Biochemist: The target is a ribosomal protein eL8/eL30/eS12/Gadd45 domain-containing protein: MNSNQWMSLLGLANRARKIISGEELTVKEIRSGKAKLVILARDASANTKKKITDKCGSYHVPYKMVENRYLLGQAIGKEARVVAAILDEGFAKKLMTLLD

Our starting antibody Fv, numbered sequentially along each chain, is: VH: QVQLVQSGAEVKKPGASVKVSCKASGYTITEAGTHWVRQAPGQGLEWMGRISGYSGNTKYAPRLQDRVTMTRDTSTSTVYMELSSLRSEDTAVYYCARSFDDPEDPRDYWGQGTTVTVSS VL: DVVMTQSPLSLPVTLGQPASISCKSSQSLLSRNGNQDLNWFQQRPGQSPRRLIYEALKRASGVPDRFSGSGSGTDFTLKISRVEAEDVGVYYCMQDENFTLTFGQGTRLEIK

Co-folded model of the target and the binder:
């Protein structure tokens, strides 16, 4: 996986205020229809993975996995994050291509 | 128990350097970043910079970036802040703090502070 | 780049009365959907700072419910519903964005 490209694009989306992070906010925006793509760290807890993937399935929101919470966090200016949601369709589409 | 224990007080002359240590226990310093914050007598808190837990990358306050260096030794679980070319206005209490941005642990963890006095 | 401005800088309060501290950010801290990296810290005399409020509105563990945070975007408030003697100290707002911390100037709370 080319981590430079998806991390750079995610960072741009974050600076454009199109990213939210954290389990509670991500679930909220999945349910509201504003989340266009969810990114989930492979090292998230089993409970977090189940909750997020179940909600994504129920509300037809795509999700993609990234190696660990530190890479996801770094991409959005944080030390670590296990989940983030993209709220813009254009960024989500490009990110899905890079995380394929 | 997360705990940050800093090195003892230092008295320095202008033009010297100081290196303050911050020993972490109760977590692995590669799992969280470490910030350094100082406070001059009677003044507010000033962010100096941080060293990332995972990558070890540093970011410094622009005012200090030419004089500050942050390093770590993962084998001793210790983070260091070195400030060079000391001036009297660098007299302050220097704090280390674990990064604040973990949504699953909202607790904050600070060292006890290290007084650095710069006098001629 | 972000500047955090507190008011008042000195706040004498009668024991048992409410206190309110304002913090203004030079840039909006609100993400598109409410994620705000605004914190409030208390520093008692001779002690390290202690976080009271995180994400603008949430009380940290062990913080009494007389402390509350409010506001969004650029304008934030810390309220103490009934000031107690142990509340004497300096209060700081702080934003945490892109690995950078920015503190307000501090508000010194005193019992008059």

Structural biologist: Every structure here is a model, and every binding outcome is predicted from it rather than measured.

Biochemist: What does heavy G53K + light N33H + light E97L do?

Structural biologist: Heavy Gly53 makes a backbone hydrogen bond to target Glu79, light Asn33 lies against target Glu29, and light Glu97 pairs with target Arg17. Computed binding goes down sharply, with no reliable pose. Losing the salt bridge may contribute.

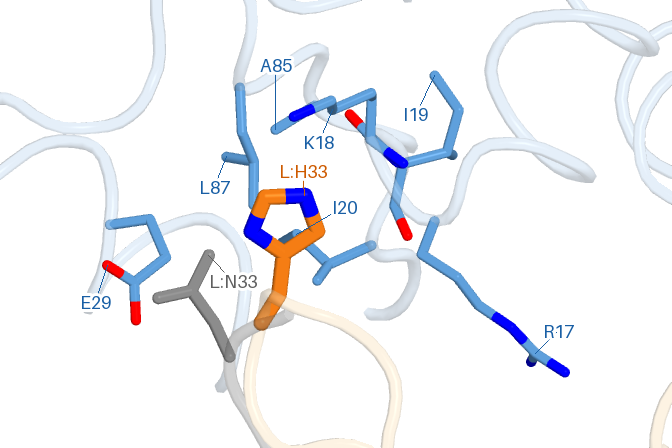
Light N33H overlaid on the starting pose, with the old side chain gray, the new orange, and target residues, including Glu29 and Leu87, blue. Only one of the repeated predictions is pictured each time, with dashes for its possible hydrogen bonds; a bond that most other predictions lack is treated as absent in the text.

Biochemist: And heavy T30S + heavy R50N + light N33F?

Structural biologist: Heavy Thr30 grazes target Tyr70, heavy Arg50 salt-bridges target Glu79, and light Asn33 meets target Glu29. This candidate is predicted to bind far worse. Its placement is uncertain, leaving the cause open.

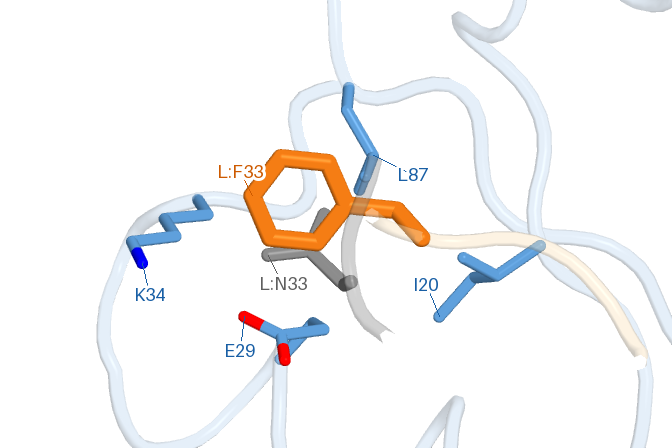
Light N33F near target Glu29, Lys34 and Leu87.

Biochemist: What about heavy R50Q + light R32V + light N33H?

Structural biologist: The original residues contact target Glu79, Leu87 and Glu29, respectively. Computed binding goes up, making this the template for further mutations. Heavy Gln50 and light Val32 make only faint contacts, but light His33 rests against target Glu29, Lys34 and Leu87, and heavy Tyr54 gains target Leu71. Broader packing may outweigh the lost salt bridge.

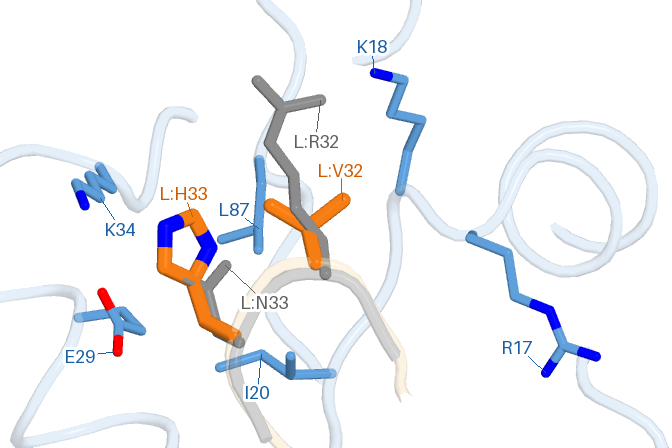
Light N33H + light R32V near target Arg17, Glu29, Lys34 and Leu87.

Biochemist: How does heavy S55Y + heavy D101Q + heavy E104G fare?

Structural biologist: Heavy Ser55 hydrogen-bonds to target Gln74, heavy Asp101 to target Glu79 and Arg81, and heavy Glu104 pairs with target Arg69. The set is predicted to be very damaging. No dependable pose emerges, perhaps because two acids disappear beside basic target residues.

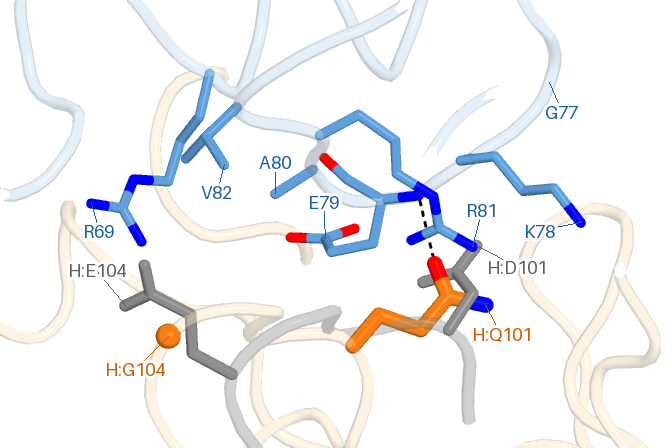
Heavy D101Q + heavy E104G with target Arg69, Lys78, Glu79 and Arg81.

Biochemist: Take heavy Y54E + light S31T + light E97D.

Structural biologist: Heavy Tyr54 leans on target Tyr70 and Leu71, light Ser31 skims target Arg17, Ile19 and Ile20, and light Glu97 bridges to that arginine. Computed binding falls steeply, and the pose is unresolved. A carboxylate probably suits the Tyr70 patch of the target less than a ring does.

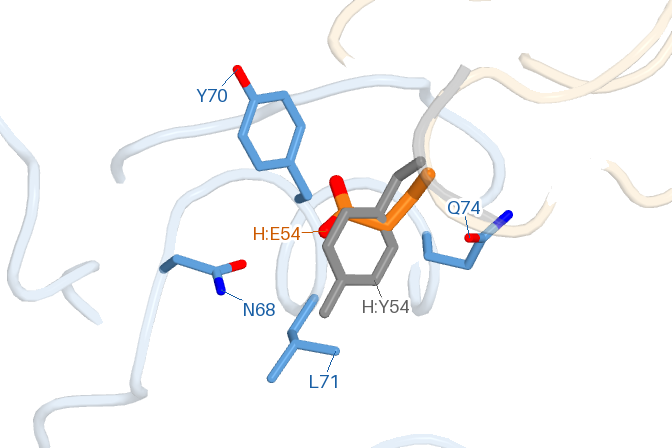
Heavy Y54E overlaid on the template pose beside target Tyr70 and Leu71.

Biochemist: What happens with heavy E31S + light D96E + light F99S?

Structural biologist: Heavy Glu31 brushes target Tyr70, light Asp96 bonds through its backbone to target Lys78, and light Phe99 covers target Gly77 through Glu79. The candidate is predicted to bind worse. Heavy Ser31 gains a backbone bond to target Tyr70, but both light positions disengage, suggesting their grip on the loop matters.

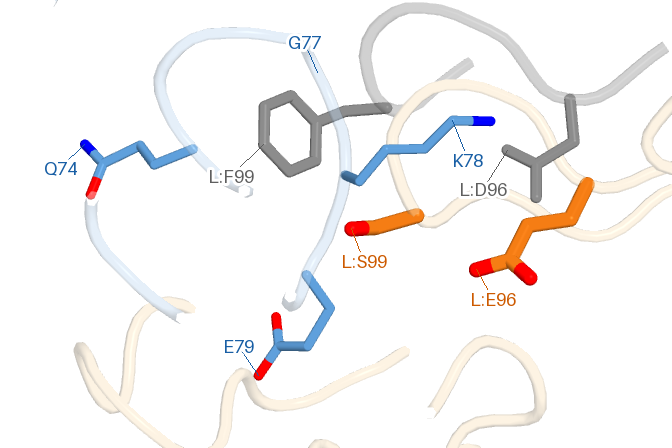
Light F99S + light D96E beside target Gly77, Lys78 and Glu79.

Biochemist: And heavy S52N + heavy Y54N + heavy E104K?

Structural biologist: Heavy Ser52 hydrogen-bonds to target Glu79, heavy Tyr54 contacts target Tyr70 and Leu71, and heavy Glu104 pairs with target Arg69. Computed binding drops far below the template's. No pose is trustworthy, though lysine facing arginine could be repulsive.

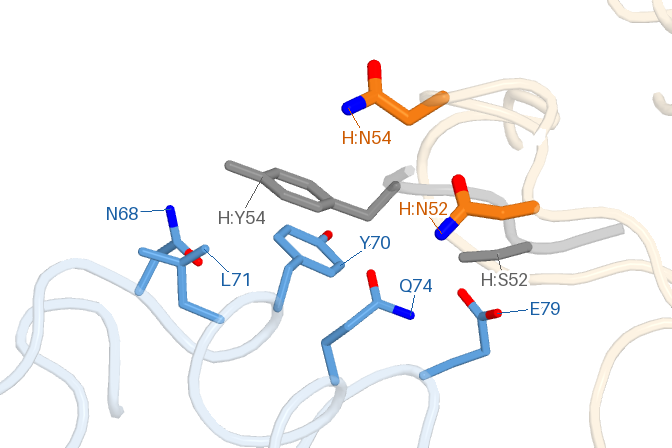
Heavy Y54N + heavy S52N overlaid on the template pose near target Tyr70 and Glu79.

Biochemist: What of heavy G33R + heavy S55R + heavy E104D?

Structural biologist: Heavy Gly33 just reaches target Glu79, while the other two engage target Gln74 and Arg69. This is predicted to be severely damaging, with no settled pose. Arginine may not fit where glycine sits, even near an acid.

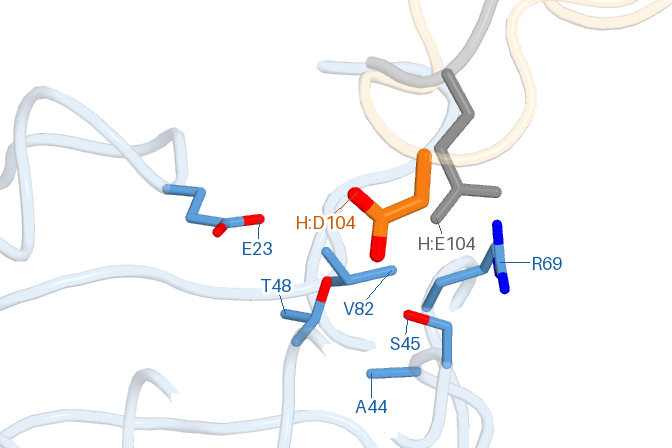
Heavy E104D near target Ser45, Thr48 and Arg69.

Biochemist: Consider heavy E31Y + heavy S52Q + light N35W.

Structural biologist: Heavy Glu31 grazes target Tyr70, heavy Ser52 bonds to target Glu79, and light Asn35 touches target Leu25 and bonds to target Ser21's backbone. Computed binding goes down. Heavy Tyr31 gains packing and a backbone bond with target Tyr70, but heavy Gln52 and light Trp35 lose their predecessors' hydrogen bonds. Those sites probably need a precise polar fit.

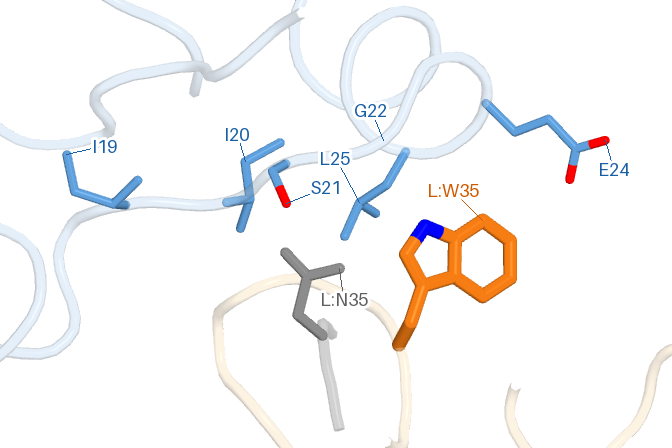
Light N35W beside target Ser21 and Leu25.

Biochemist: How about heavy D101E + light H33R + light N35T?

Structural biologist: Heavy Asp101 holds target Lys78, Glu79 and Arg81; light His33 meets target Glu29, Lys34 and Leu87; light Asn35 meets target Ser21 and Leu25. Predicted binding is worse. Heavy Glu101 keeps the contacts, but light Thr35 loses its hold and light Arg33 approaches target Lys78, a like charge. The light mutations seem the likelier cause.

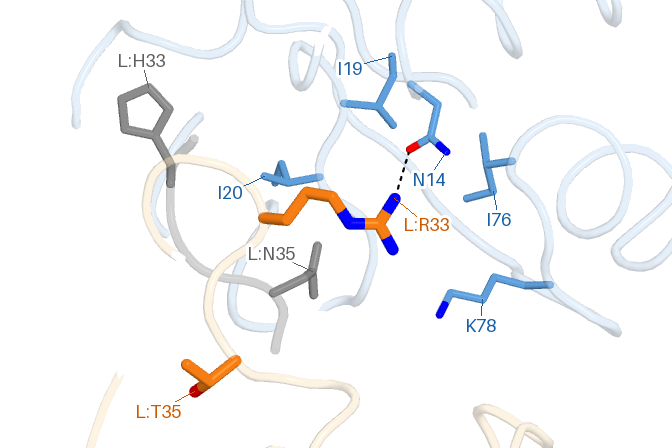
Light H33R + light N35T near target Ile20 and Lys78, with the template overlaid on the new pose.

Biochemist: And heavy G33R + heavy Y54W + light D96E?

Structural biologist: Heavy Gly33 borders target Glu79, heavy Tyr54 sits against target Tyr70 and Leu71, and light Asp96 bonds to target Lys78. Computed binding plunges, without a credible pose. All three residues grow, so crowding is plausible.

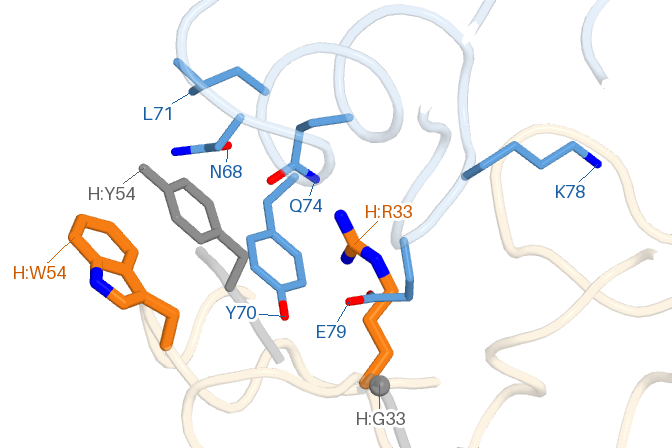
Heavy Y54W + heavy G33R overlaid on the template pose near target Tyr70 and Glu79.

Biochemist: What comes of heavy G33R + heavy G53L + heavy D101I?

Structural biologist: All three originals touch target Glu79, the latter two through hydrogen bonds. The candidate is predicted to bind much worse and cannot be placed reliably. Bulky or greasy replacements probably suit this polar loop poorly.

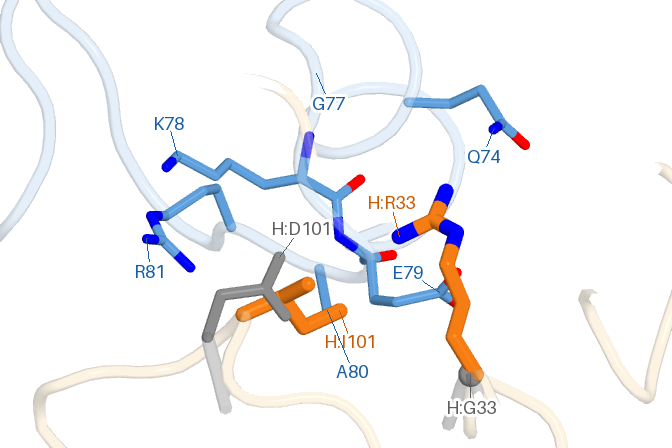
Heavy D101I + heavy G33R overlaid on the template pose around target Lys78, Glu79 and Arg81.

Biochemist: Suppose we take heavy P103Y + light H33I + light D96W.

Structural biologist: Heavy Pro103 rests on target Ala80 and Arg81, light His33 on target Glu29, Lys34 and Leu87, and light Asp96 bonds to target Lys78. Computed binding goes down heavily. The geometry is uncertain, but two large rings might obstruct the target loop.

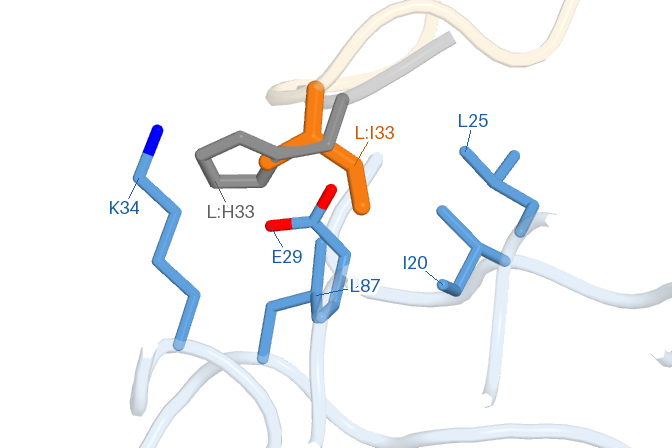
Light H33I near target Glu29, Lys34 and Leu87.

Biochemist: What about heavy E31K + heavy P103D + light K58F?

Structural biologist: Heavy Pro103 contacts target Ala80 and Arg81, while heavy Glu31 and light Lys58 only skim target Tyr70 and Glu24, respectively. The combination is predicted to be advantageous and becomes the template. Heavy Asp103 nestles against target Gly22 and Arg81 and hydrogen-bonds to the backbone of target Val82 and Val83. Heavy Lys31 presses against target Tyr70, light Phe58 against target Glu24, and heavy Asp102 gains a salt bridge to target Arg69. Aspartate's side chain can accept hydrogen bonds, unlike proline's, which may help, though its share isn't isolated.

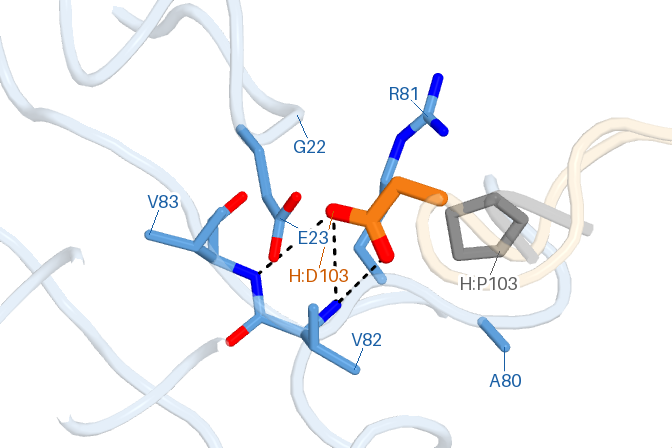
Heavy P103D with target Gly22, Arg81, Val82 and Val83.

Biochemist: And heavy S55N + light H33N + light G34W?

Structural biologist: All three contacts are slight in this template: heavy Ser55 with target Gln74, light His33 with target Ile20 and Leu87, and light Gly34 with target Ile19 and Ile20. The candidate is predicted to bind better and takes over as template. The restored light Asn33 lies against target Arg17, which light Trp34 grazes, while heavy Asn55 stays peripheral. Heavy Lys31, Gly33 and Asp103 gain hydrogen bonds, although light Asn35 loses one and light Glu55 loses a salt bridge. The benefit may come from the interface resettling.

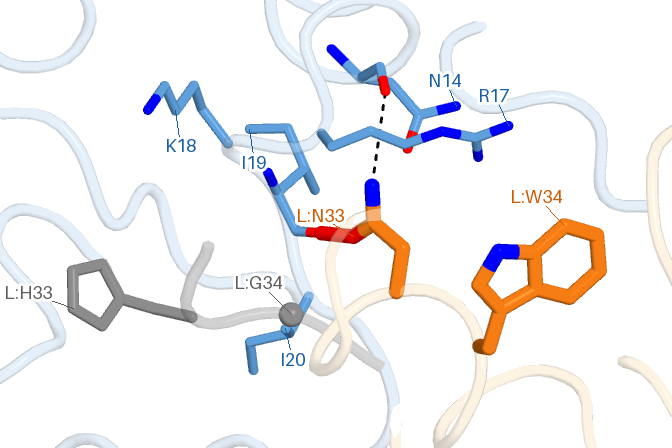
Light H33N + light G34W near target Arg17 and Ile20, with the earlier binder overlaid on the new pose.

Biochemist: How does heavy G33A + heavy G53E + heavy D101I do?

Structural biologist: Both glycines bond through their backbones to target Glu79, whose own backbone bonds to heavy Asp101. These mutations are predicted to be highly damaging, leaving no convincing pose. Crowding, repulsion between acids and lost hydrogen bonding could each contribute.

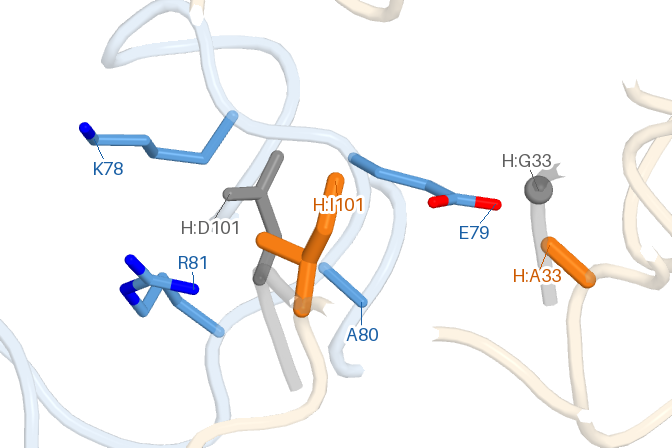
Heavy D101I + heavy G33A beside target Lys78 through Arg81.

Biochemist: What does heavy K31E + heavy E104D + light E97D give?

Structural biologist: Heavy Lys31 makes a backbone bond to target Tyr70, heavy Glu104 bonds to target Ser45, Thr48 and Arg69, and light Glu97 pairs with target Arg17. Computed binding goes down sharply. Both heavy positions keep those bonds, but light Asp97 loses the salt bridge, and some heavy contacts with target Glu79 vanish. Aspartate may be too short to reach target Arg17, though that may not explain the whole drop.

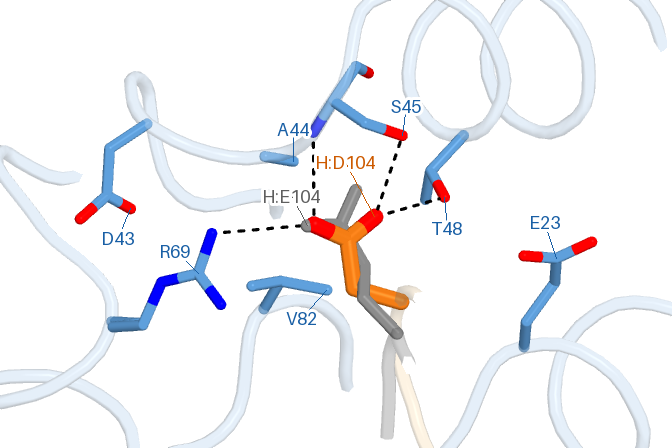
Heavy E104D among target Ala44, Ser45, Thr48 and Arg69.

Biochemist: Which design comes out best overall?

Structural biologist: The one carrying heavy E31K + R50Q + S55N + P103D and light R32V + G34W + K58F. It has a confidently modeled interface and is predicted to bind far better than the start: VH: QVQLVQSGAEVKKPGASVKVSCKASGYTITKAGTHWVRQAPGQGLEWMGQISGYNGNTKYAPRLQDRVTMTRDTSTSTVYMELSSLRSEDTAVYYCARSFDDDEDPRDYWGQGTTVTVSS VL: DVVMTQSPLSLPVTLGQPASISCKSSQSLLSVNWNQDLNWFQQRPGQSPRRLIYEALFRASGVPDRFSGSGSGTDFTLKISRVEAEDVGVYYCMQDENFTLTFGQGTRLEIK

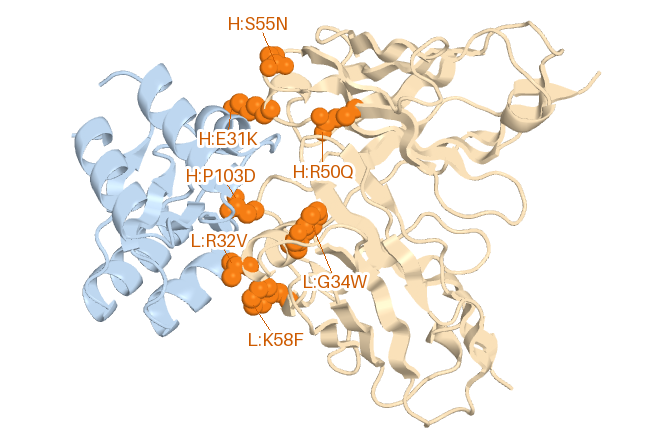
The final complex, with the target pale blue, the binder pale orange and side chains differing from the start as orange spheres.

Biochemist: So what does this target want from a binder?

Structural biologist: The predictions favor a close grip on the target loop from Gly77 to Arg81. Small heavy Gly33, Ser52 and Gly53 hydrogen-bond to target Glu79, heavy Asp101 and light Asp37 and Asp96 add polar contacts, and aromatic light Phe99 covers the loop. Nearby, heavy Tyr54 lays its ring against target Tyr70.

They also favor acids at heavy 102 to 104, for target Arg69 and exposed backbone, the reach of light Glu97 toward target Arg17, and light Phe58 against target Glu24 and Leu25. They disfavor enlarging the small residues around target Glu79, stripping the rings from heavy 54 or light 99, and placing positive charge near target Arg69 or Lys78. Since the mutations come in groups, each positional preference remains an inference.